# Designing a minibinder against RimP

The target is ribosome maturation factor RimP from Spirochaetota.

Target sequence: MDFIKPSTLAHYNECEPLVTGLGYALVELNVFKRQGNWQVKAVITGKNGIGVNDCAKVHRALLTRLEVVFDSRDVYVEVASPGLDRIIKNAAEFSLFTGKTVKLWNTDITDWMQGTIVSSDDTAVLIDIGSENVSVPYSKIAKAKLV

Starting binder: GKYSSDDYAILKFKDPSPEQLRIIKREVKKHGLEIAKTDVEGDYVVFLFKKKDEGKVKKLAERLRRILKGLKVILV

A model of the two together, with the target as the first chain:
């Protein structure tokens, strides 16, 4: 599984402080220009779950800032929560889901592994499987899904 | 997919249950095979074997289709 440092994502450094300042975490950010319009897609999470009002707060903050950053009114922003069964796309996401249960394919054991996310760094995630804590390098994870 | 059938003998299994996975791994050993690599592609668990073992892998696929009728088995 790839680890992509979030600070290298386009406009992450402009957006992330707004999201965290509102009490949420930025899981995913995609920013691109299509036919003269800026498209901004953000996925957010939080300790108390994410509802419509949470997404609306983040939407307003991102739109206001990015209209200034792009010097444009042609900015379309979407804000969503991750699904309860999110497929983890970037290994950097593990640290945002501490305390959540994950099911992952470990290529070293040729099997699925399930447990609670304890911590993660740039190379590996620590999973509590009930009997012990297991460090799983991202290079050994073929797929990971929140359960 | 990501792997060439010129380099590997490749089996794919659609969303196998834990019991089905255990049986698959047991049958791999019974056929004298060793899994060289494993991956996941969408809902498919992927087992890669050395190309030289293609004949054994074909027999393995035939056996698995007989004993695991609820499982989609693809030989690439």
């Amino acid at each position: 599984m790839d680890f992509i440092k979030p600070s290298t994502l386009a406009h992450y450094n402009e957006c992330e402080p707004l999201v965290t300042g509102l009490g949420y975490a930025l899981v995913e950010l995609n920013v691109f220009k299509r036919q003269g319009n800026w498209q901004v897609k953000a996925v957010i999470t939080g300790k108390n779950g994410i509802g419509v009002n949470d997404c609306a707060k983040v939407h307003r903050a991102l739109l206001t800032r990015l209209e200034v950053v792009f010097d444009s009114r042609d900015v379309y922003v979407e804000v969503a929560s991750p699904g309860l069964d999110r497929i983890i796309k970037n290994a950097a996401e593990f640290s945002l889901f501490t305390g959540k249960t994950v099911k992952l394919w470990n290529t070293d054991i040729t099997d699925w592994m399930q447990g609670t996310i304890v911590s993660s760094d740039d190379t590996a995630v620590l999973i509590d499987i009930g009997s012990e804590n297991v460090s799983v390098p991202y290079s050994k994870i073929a797929k990971a899904k929140l359960v | 997919g990501k792997y060439s059938s010129d380099d590997y003998a490749i089996l794919k299994f659609k969303d196998p249950s834990p019991e089905q996975l255990r049986i698959i791994k047991r049958e791999v050993k019974k056929h004298g095979l060793e899994i060289a690599k494993t991956d996941v592609e969408g809902d498919y668990v992927v087992f890669l074997f050395k190309k030289k073992d293609e004949g054994k892998v074909k027999k393995l696929a035939e056996r698995l289709r007989r004993i695991l009728k609820g499982l989609k088995v693809i030989l690439v």

All structures and binding outcomes here come from computation, not measurement.

## 1. Positions 25, 40 and 47

Problem: What follows from changing binder lysine 25 to threonine, valine 40 to phenylalanine and phenylalanine 47 to leucine?

Solution: Predicted affinity decreases sharply, and no reliable pose emerges. In the incumbent, here the starting design, Lys25 forms a salt bridge with target Asp111, while Val40 and Phe47 rest against target Trp105. Any of the substitutions could be responsible.

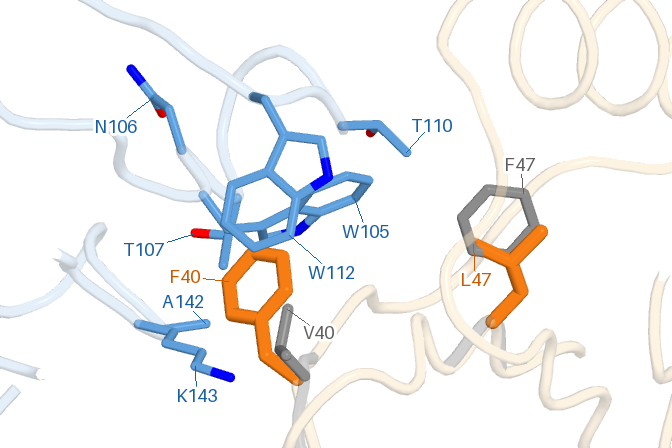
Valine 40 to phenylalanine and phenylalanine 47 to leucine, overlaid on the earlier pose near target Trp105 and Thr110, with old side chains gray, new ones orange and target residues blue. These views use one predicted model apiece and draw its polar contacts as dashes; only those that persist from model to model count as bonds in the text.

## 2. Positions 21, 40 and 45

Problem: How does the binder fare with leucine 21 to isoleucine, valine 40 to tyrosine and valine 45 to lysine?

Solution: It scores far below the incumbent, with no dependable placement. All three original side chains touch target Trp105, and added bulk or charge may disrupt that nonpolar cluster.

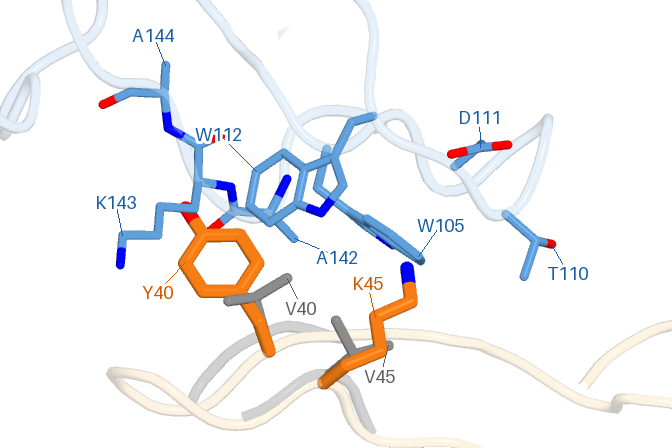
Valine 40 to tyrosine and valine 45 to lysine, overlaid on the earlier pose near target Trp105 and Trp112.

## 3. Position 47

Problem: What does phenylalanine 47 to tyrosine do in the binder's third strand?

Solution: Computed binding goes down. Phe47 lies against target Trp105 and Thr110, but the pose shifts and Tyr47 only grazes target Val52. The added hydroxyl may fit the original site poorly.

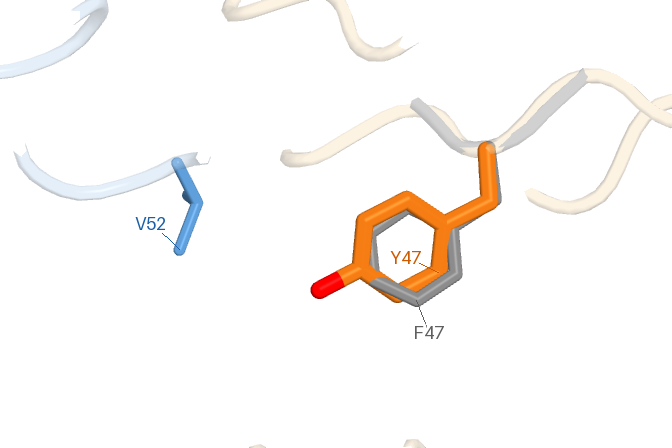
Phenylalanine 47 to tyrosine near target Val52, with the old binder overlaid on the new pose.

## 4. Position 6

Problem: Does aspartate 6 to arginine, in a binder loop, matter?

Solution: Predicted affinity is essentially unchanged. Neither residue holds a lasting target contact, which may be why the charge reversal is tolerated. The incumbent stays.

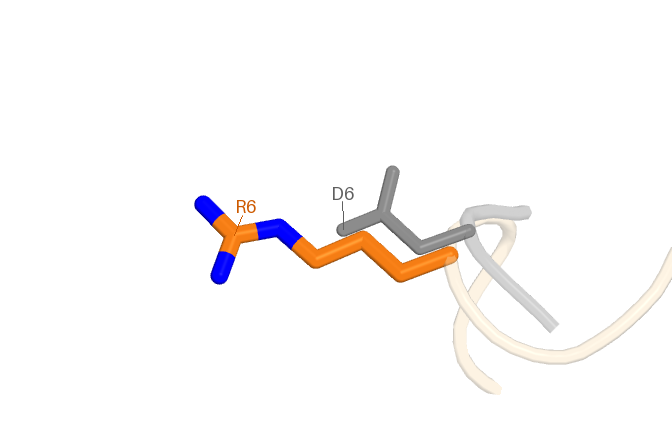
Aspartate 6 to arginine, with no target residue close enough to draw.

## 5. Positions 15, 52 and 74

Problem: What about binder aspartate 15 to glutamate, lysine 52 to glutamate and isoleucine 74 to lysine?

Solution: Predicted binding is stronger, and this variant becomes the incumbent. None of these loop and strand positions engages the target steadily, before or after. Binder Val40 even loses target Ala142, and binder Phe47 loses target Trp105, so the contacts do not explain the gain.

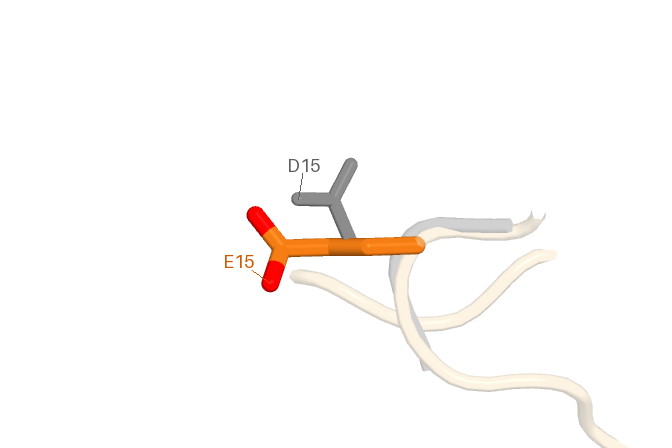
Aspartate 15 to glutamate, with no target residue within drawing range.

## 6. Positions 25, 38 and 42

Problem: What happens with binder lysine 25 to aspartate, threonine 38 to asparagine and glycine 42 to phenylalanine?

Solution: Computed binding goes down steeply, leaving no trustworthy pose. In the incumbent, Thr38 hydrogen-bonds to target Trp105, and the Gly42 backbone to target Lys143. Asp25 might repel target Asp111, and Phe42 might distort its loop, but the effects cannot be separated here.

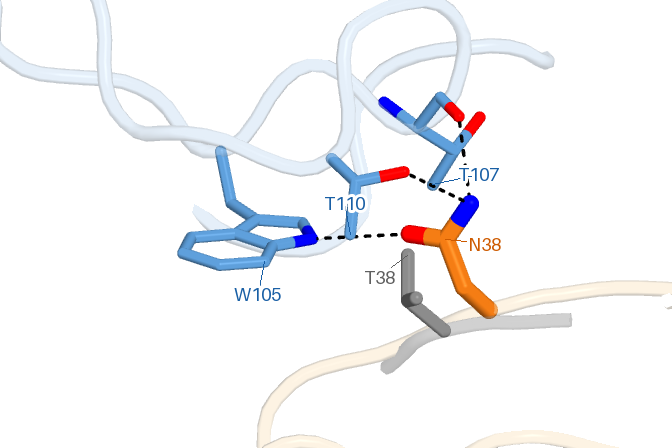
Threonine 38 to asparagine beside target Trp105, Thr107 and Thr110.

## 7. Position 45

Problem: How does valine 45 to leucine play out in the binder's third strand?

Solution: Predicted affinity increases, and the substitution is kept. Both side chains meet target Trp105, and the longer leucine probably fits its ring more snugly, although binder Val40 loses touch with target Trp112.

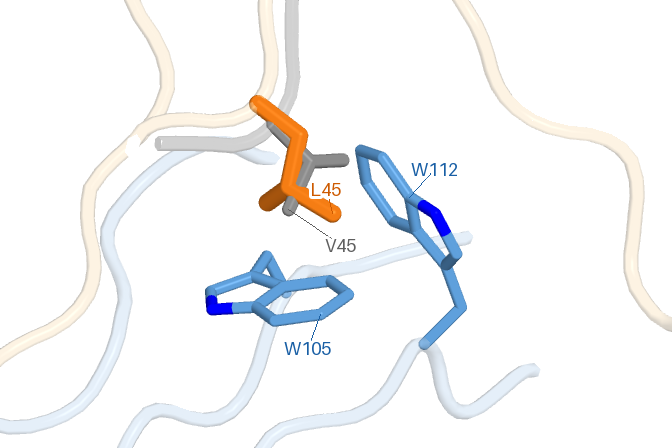
Valine 45 to leucine beside target Trp105 and Trp112.

## 8. Positions 21, 25 and 42

Problem: What comes of binder leucine 21 to tryptophan, lysine 25 to isoleucine and glycine 42 to aspartate?

Solution: Predicted binding is much weaker, and the pose is uncertain. Tryptophan may crowd target Trp105, isoleucine cannot form the salt bridge with target Asp111, and aspartate may strain the loop that meets target Lys143.

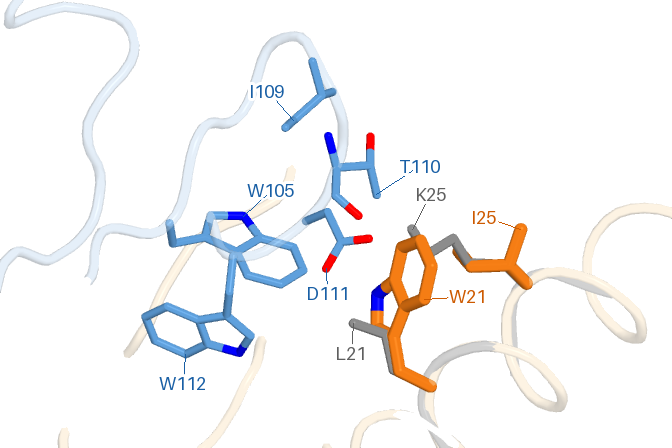
Leucine 21 to tryptophan and lysine 25 to isoleucine, overlaid on the earlier pose near target Trp105 and Asp111.

## 9. Position 12

Problem: What is the effect of lysine 12 to glutamine in the binder's first strand?

Solution: The variant scores about level with the incumbent and is not adopted. Neither side chain makes a persistent target contact.

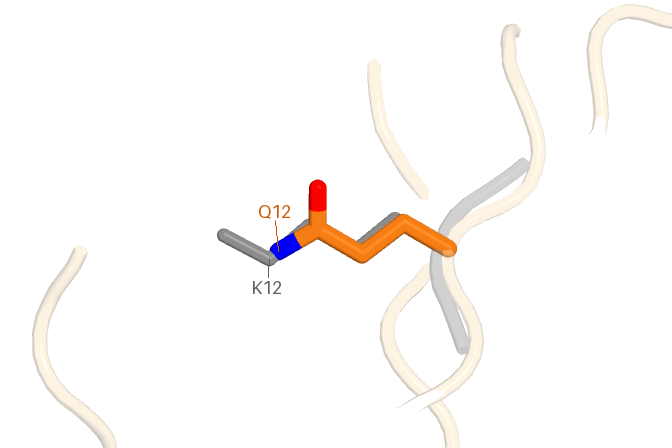
Lysine 12 to glutamine, with no target residue near enough to show.

## 10. Position 47

Problem: How does phenylalanine 47 to tyrosine fare in the current binder?

Solution: It is predicted to impair binding severely. Phe47 sits against target Thr110, whereas the tyrosine variant finds no convincing pose. As in variant 3, the hydroxyl seems unwelcome.

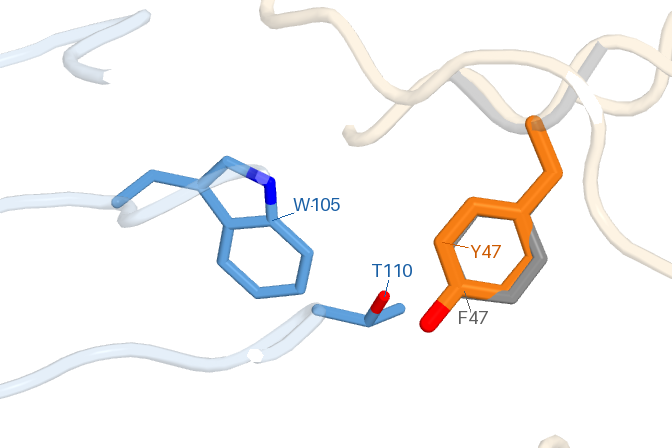
Phenylalanine 47 to tyrosine, overlaid on the earlier pose near target Trp105 and Thr110.

## 11. Position 25

Problem: What does lysine 25 to phenylalanine do in the binder's first helix?

Solution: Predicted affinity decreases. Lys25 hydrogen-bonds to the backbone of target Thr110 and pairs with target Asp111, and a phenyl ring can do neither. The binder takes a different pose, with Phe25 against target Leu18, Thr64, Arg65 and Val68.

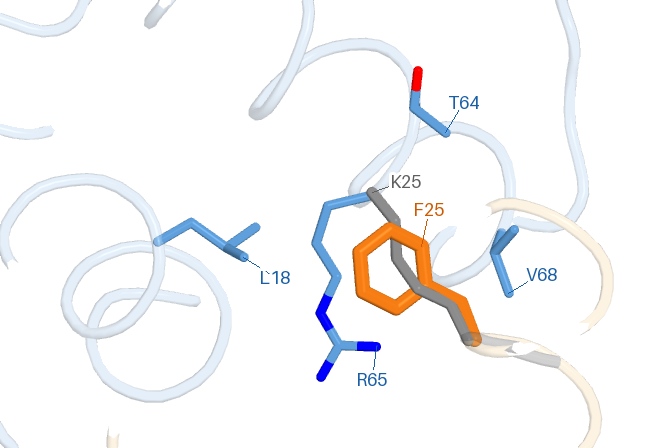
Lysine 25 to phenylalanine near target Leu18, Thr64, Arg65 and Val68, with the old binder overlaid on the new pose.

## 12. Position 25

Problem: And binder lysine 25 to histidine?

Solution: Computed binding goes down by a wide margin. His25 keeps the hydrogen bond to the target Thr110 backbone but loses the salt bridge with target Asp111, and binder Phe47 parts from Thr110. Histidine is shorter and mostly neutral, which suggests that lysine's reach and charge matter.

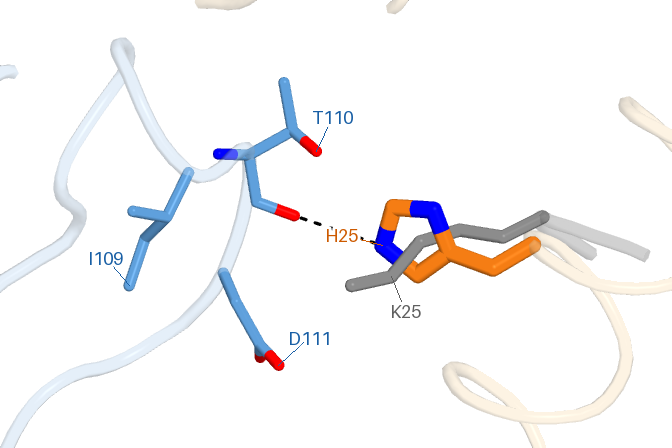
Lysine 25 to histidine beside target Ile109, Thr110 and Asp111.

## 13. Positions 25, 39 and 45

Problem: Where do binder lysine 25 to arginine, aspartate 39 to leucine and leucine 45 to valine lead?

Solution: The variant scores far below the incumbent, and its pose changes. Position 25 trades target Thr110 and Asp111 for a glancing contact with Val52. Position 39 moves from the edge of target Ala142 to Ala80, and position 45 from target Trp105 to Val52. Keeping the positive charge does not preserve the site here, though arginine cannot be singled out.

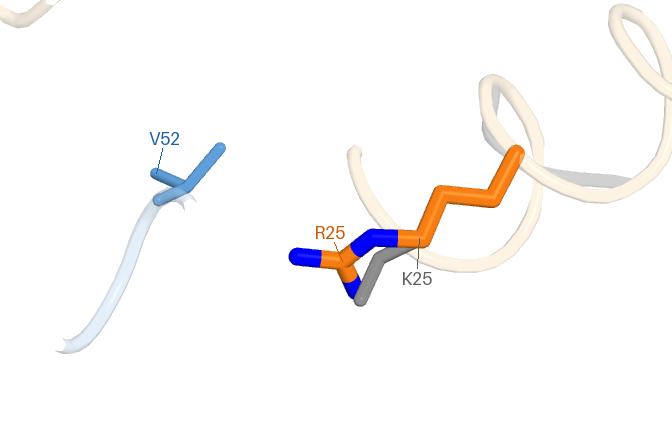
Lysine 25 to arginine near target Val52, with the old binder overlaid on the new pose.

## 14. Position 21

Problem: What does leucine 21 to tryptophan do alone, in the binder's first helix?

Solution: Predicted binding is far weaker, with no credible pose. Leu21 nestles against target Trp105, where a bulky indole probably lacks room.

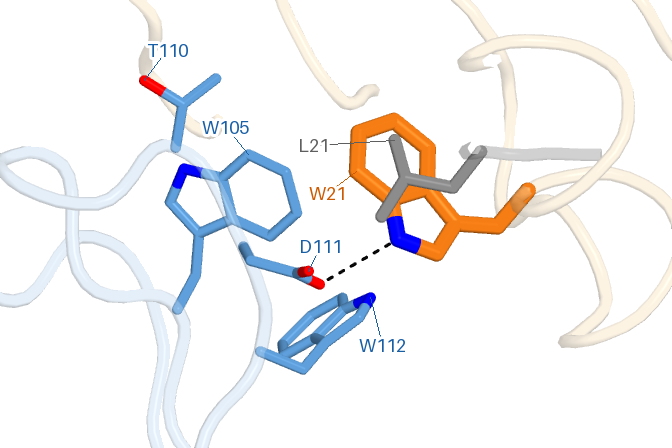
Leucine 21 to tryptophan, overlaid on the earlier pose near target Trp105 and Asp111.

## 15. Position 21

Problem: What about binder leucine 21 to isoleucine alone?

Solution: Computed binding holds roughly steady, and the incumbent remains. Isoleucine, equally large and nonpolar, keeps the contact with target Trp105. Binder Val40 regains target Trp112, while binder Phe47 loses target Thr110.

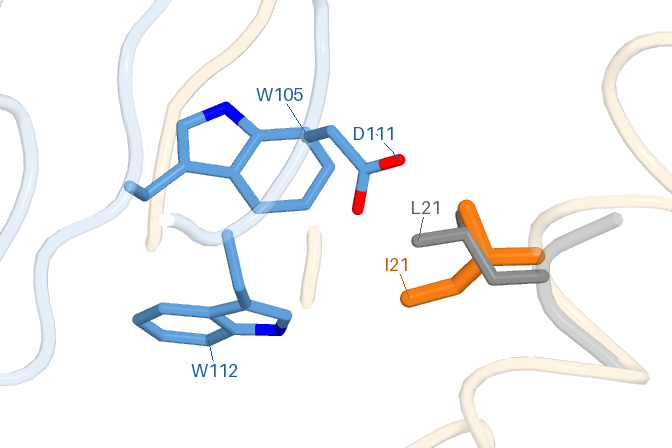
Leucine 21 to isoleucine beside target Trp105, Asp111 and Trp112.

## 16. Position 38

Problem: How does threonine 38 to asparagine fare alone, in the binder's second strand?

Solution: It is predicted to improve binding and is carried forward. Thr38 touches and hydrogen-bonds to target Trp105. Asn38 keeps that bond, adds bonds to target Thr110 and the target Thr107 backbone, and settles against both threonines. Its amide both donates and accepts hydrogen bonds, which likely suits this polar patch. Variant 6 therefore probably suffers from its other substitutions.

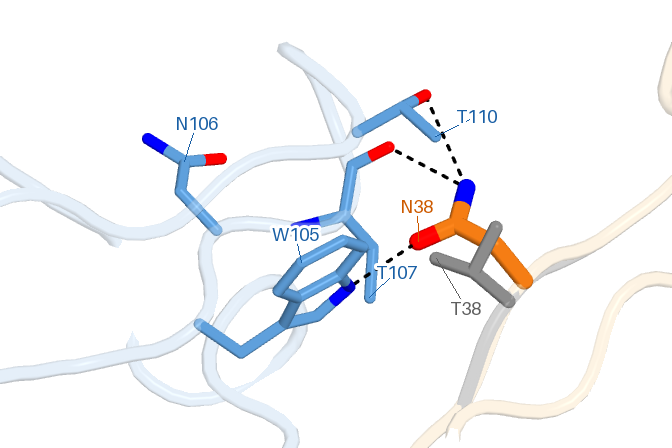
Threonine 38 to asparagine beside target Trp105, Thr107 and Thr110.

## 17. Positions 21, 38 and 75

Problem: What results from binder leucine 21 to valine, asparagine 38 to serine and leucine 75 to isoleucine?

Solution: Predicted affinity decreases, so the incumbent stands. Val21 still meets target Trp105, and position 75 has no steady target contact either way. The shorter Ser38 bonds to Trp105 but loses target Thr107 and Thr110, a plausible cause that this variant does not isolate.

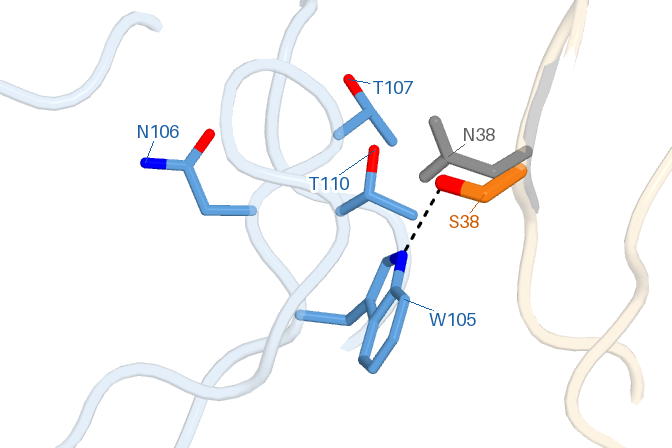
Asparagine 38 to serine beside target Trp105, Thr107 and Thr110.

## What the predictions favor

The best design is variant 16, which also carries the substitutions from variants 5 and 7. Its predicted binding is much stronger than the starting design's, and its interface is modelled with confidence.

Final binder: GKYSSDDYAILKFKEPSPEQLRIIKREVKKHGLEIAKNDVEGDYLVFLFKKEDEGKVKKLAERLRRILKGLKVKLV

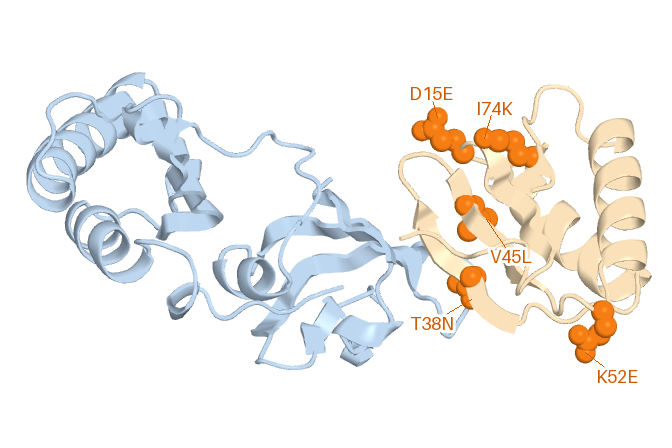
The final complex, with the target pale blue, the binder pale orange and side chains that differ from the start as orange spheres.

The predictions favor medium-sized nonpolar side chains around target Trp105: leucine or isoleucine at binder position 21 and leucine at 45. Binder Val40, which also reaches target Ala142 and Lys143, and binder Gly42, whose backbone bonds to Lys143, are replaced only in combinations, so the case for keeping them is less direct.

Along the target stretch from Thr107 to Asp111, the predictions favor binder Asn38 for hydrogen bonding, binder Lys25 for its salt bridge and backbone bond, and binder Phe47 against Thr110. They disfavor tryptophan at binder position 21, phenylalanine or histidine at 25, and tyrosine at 47.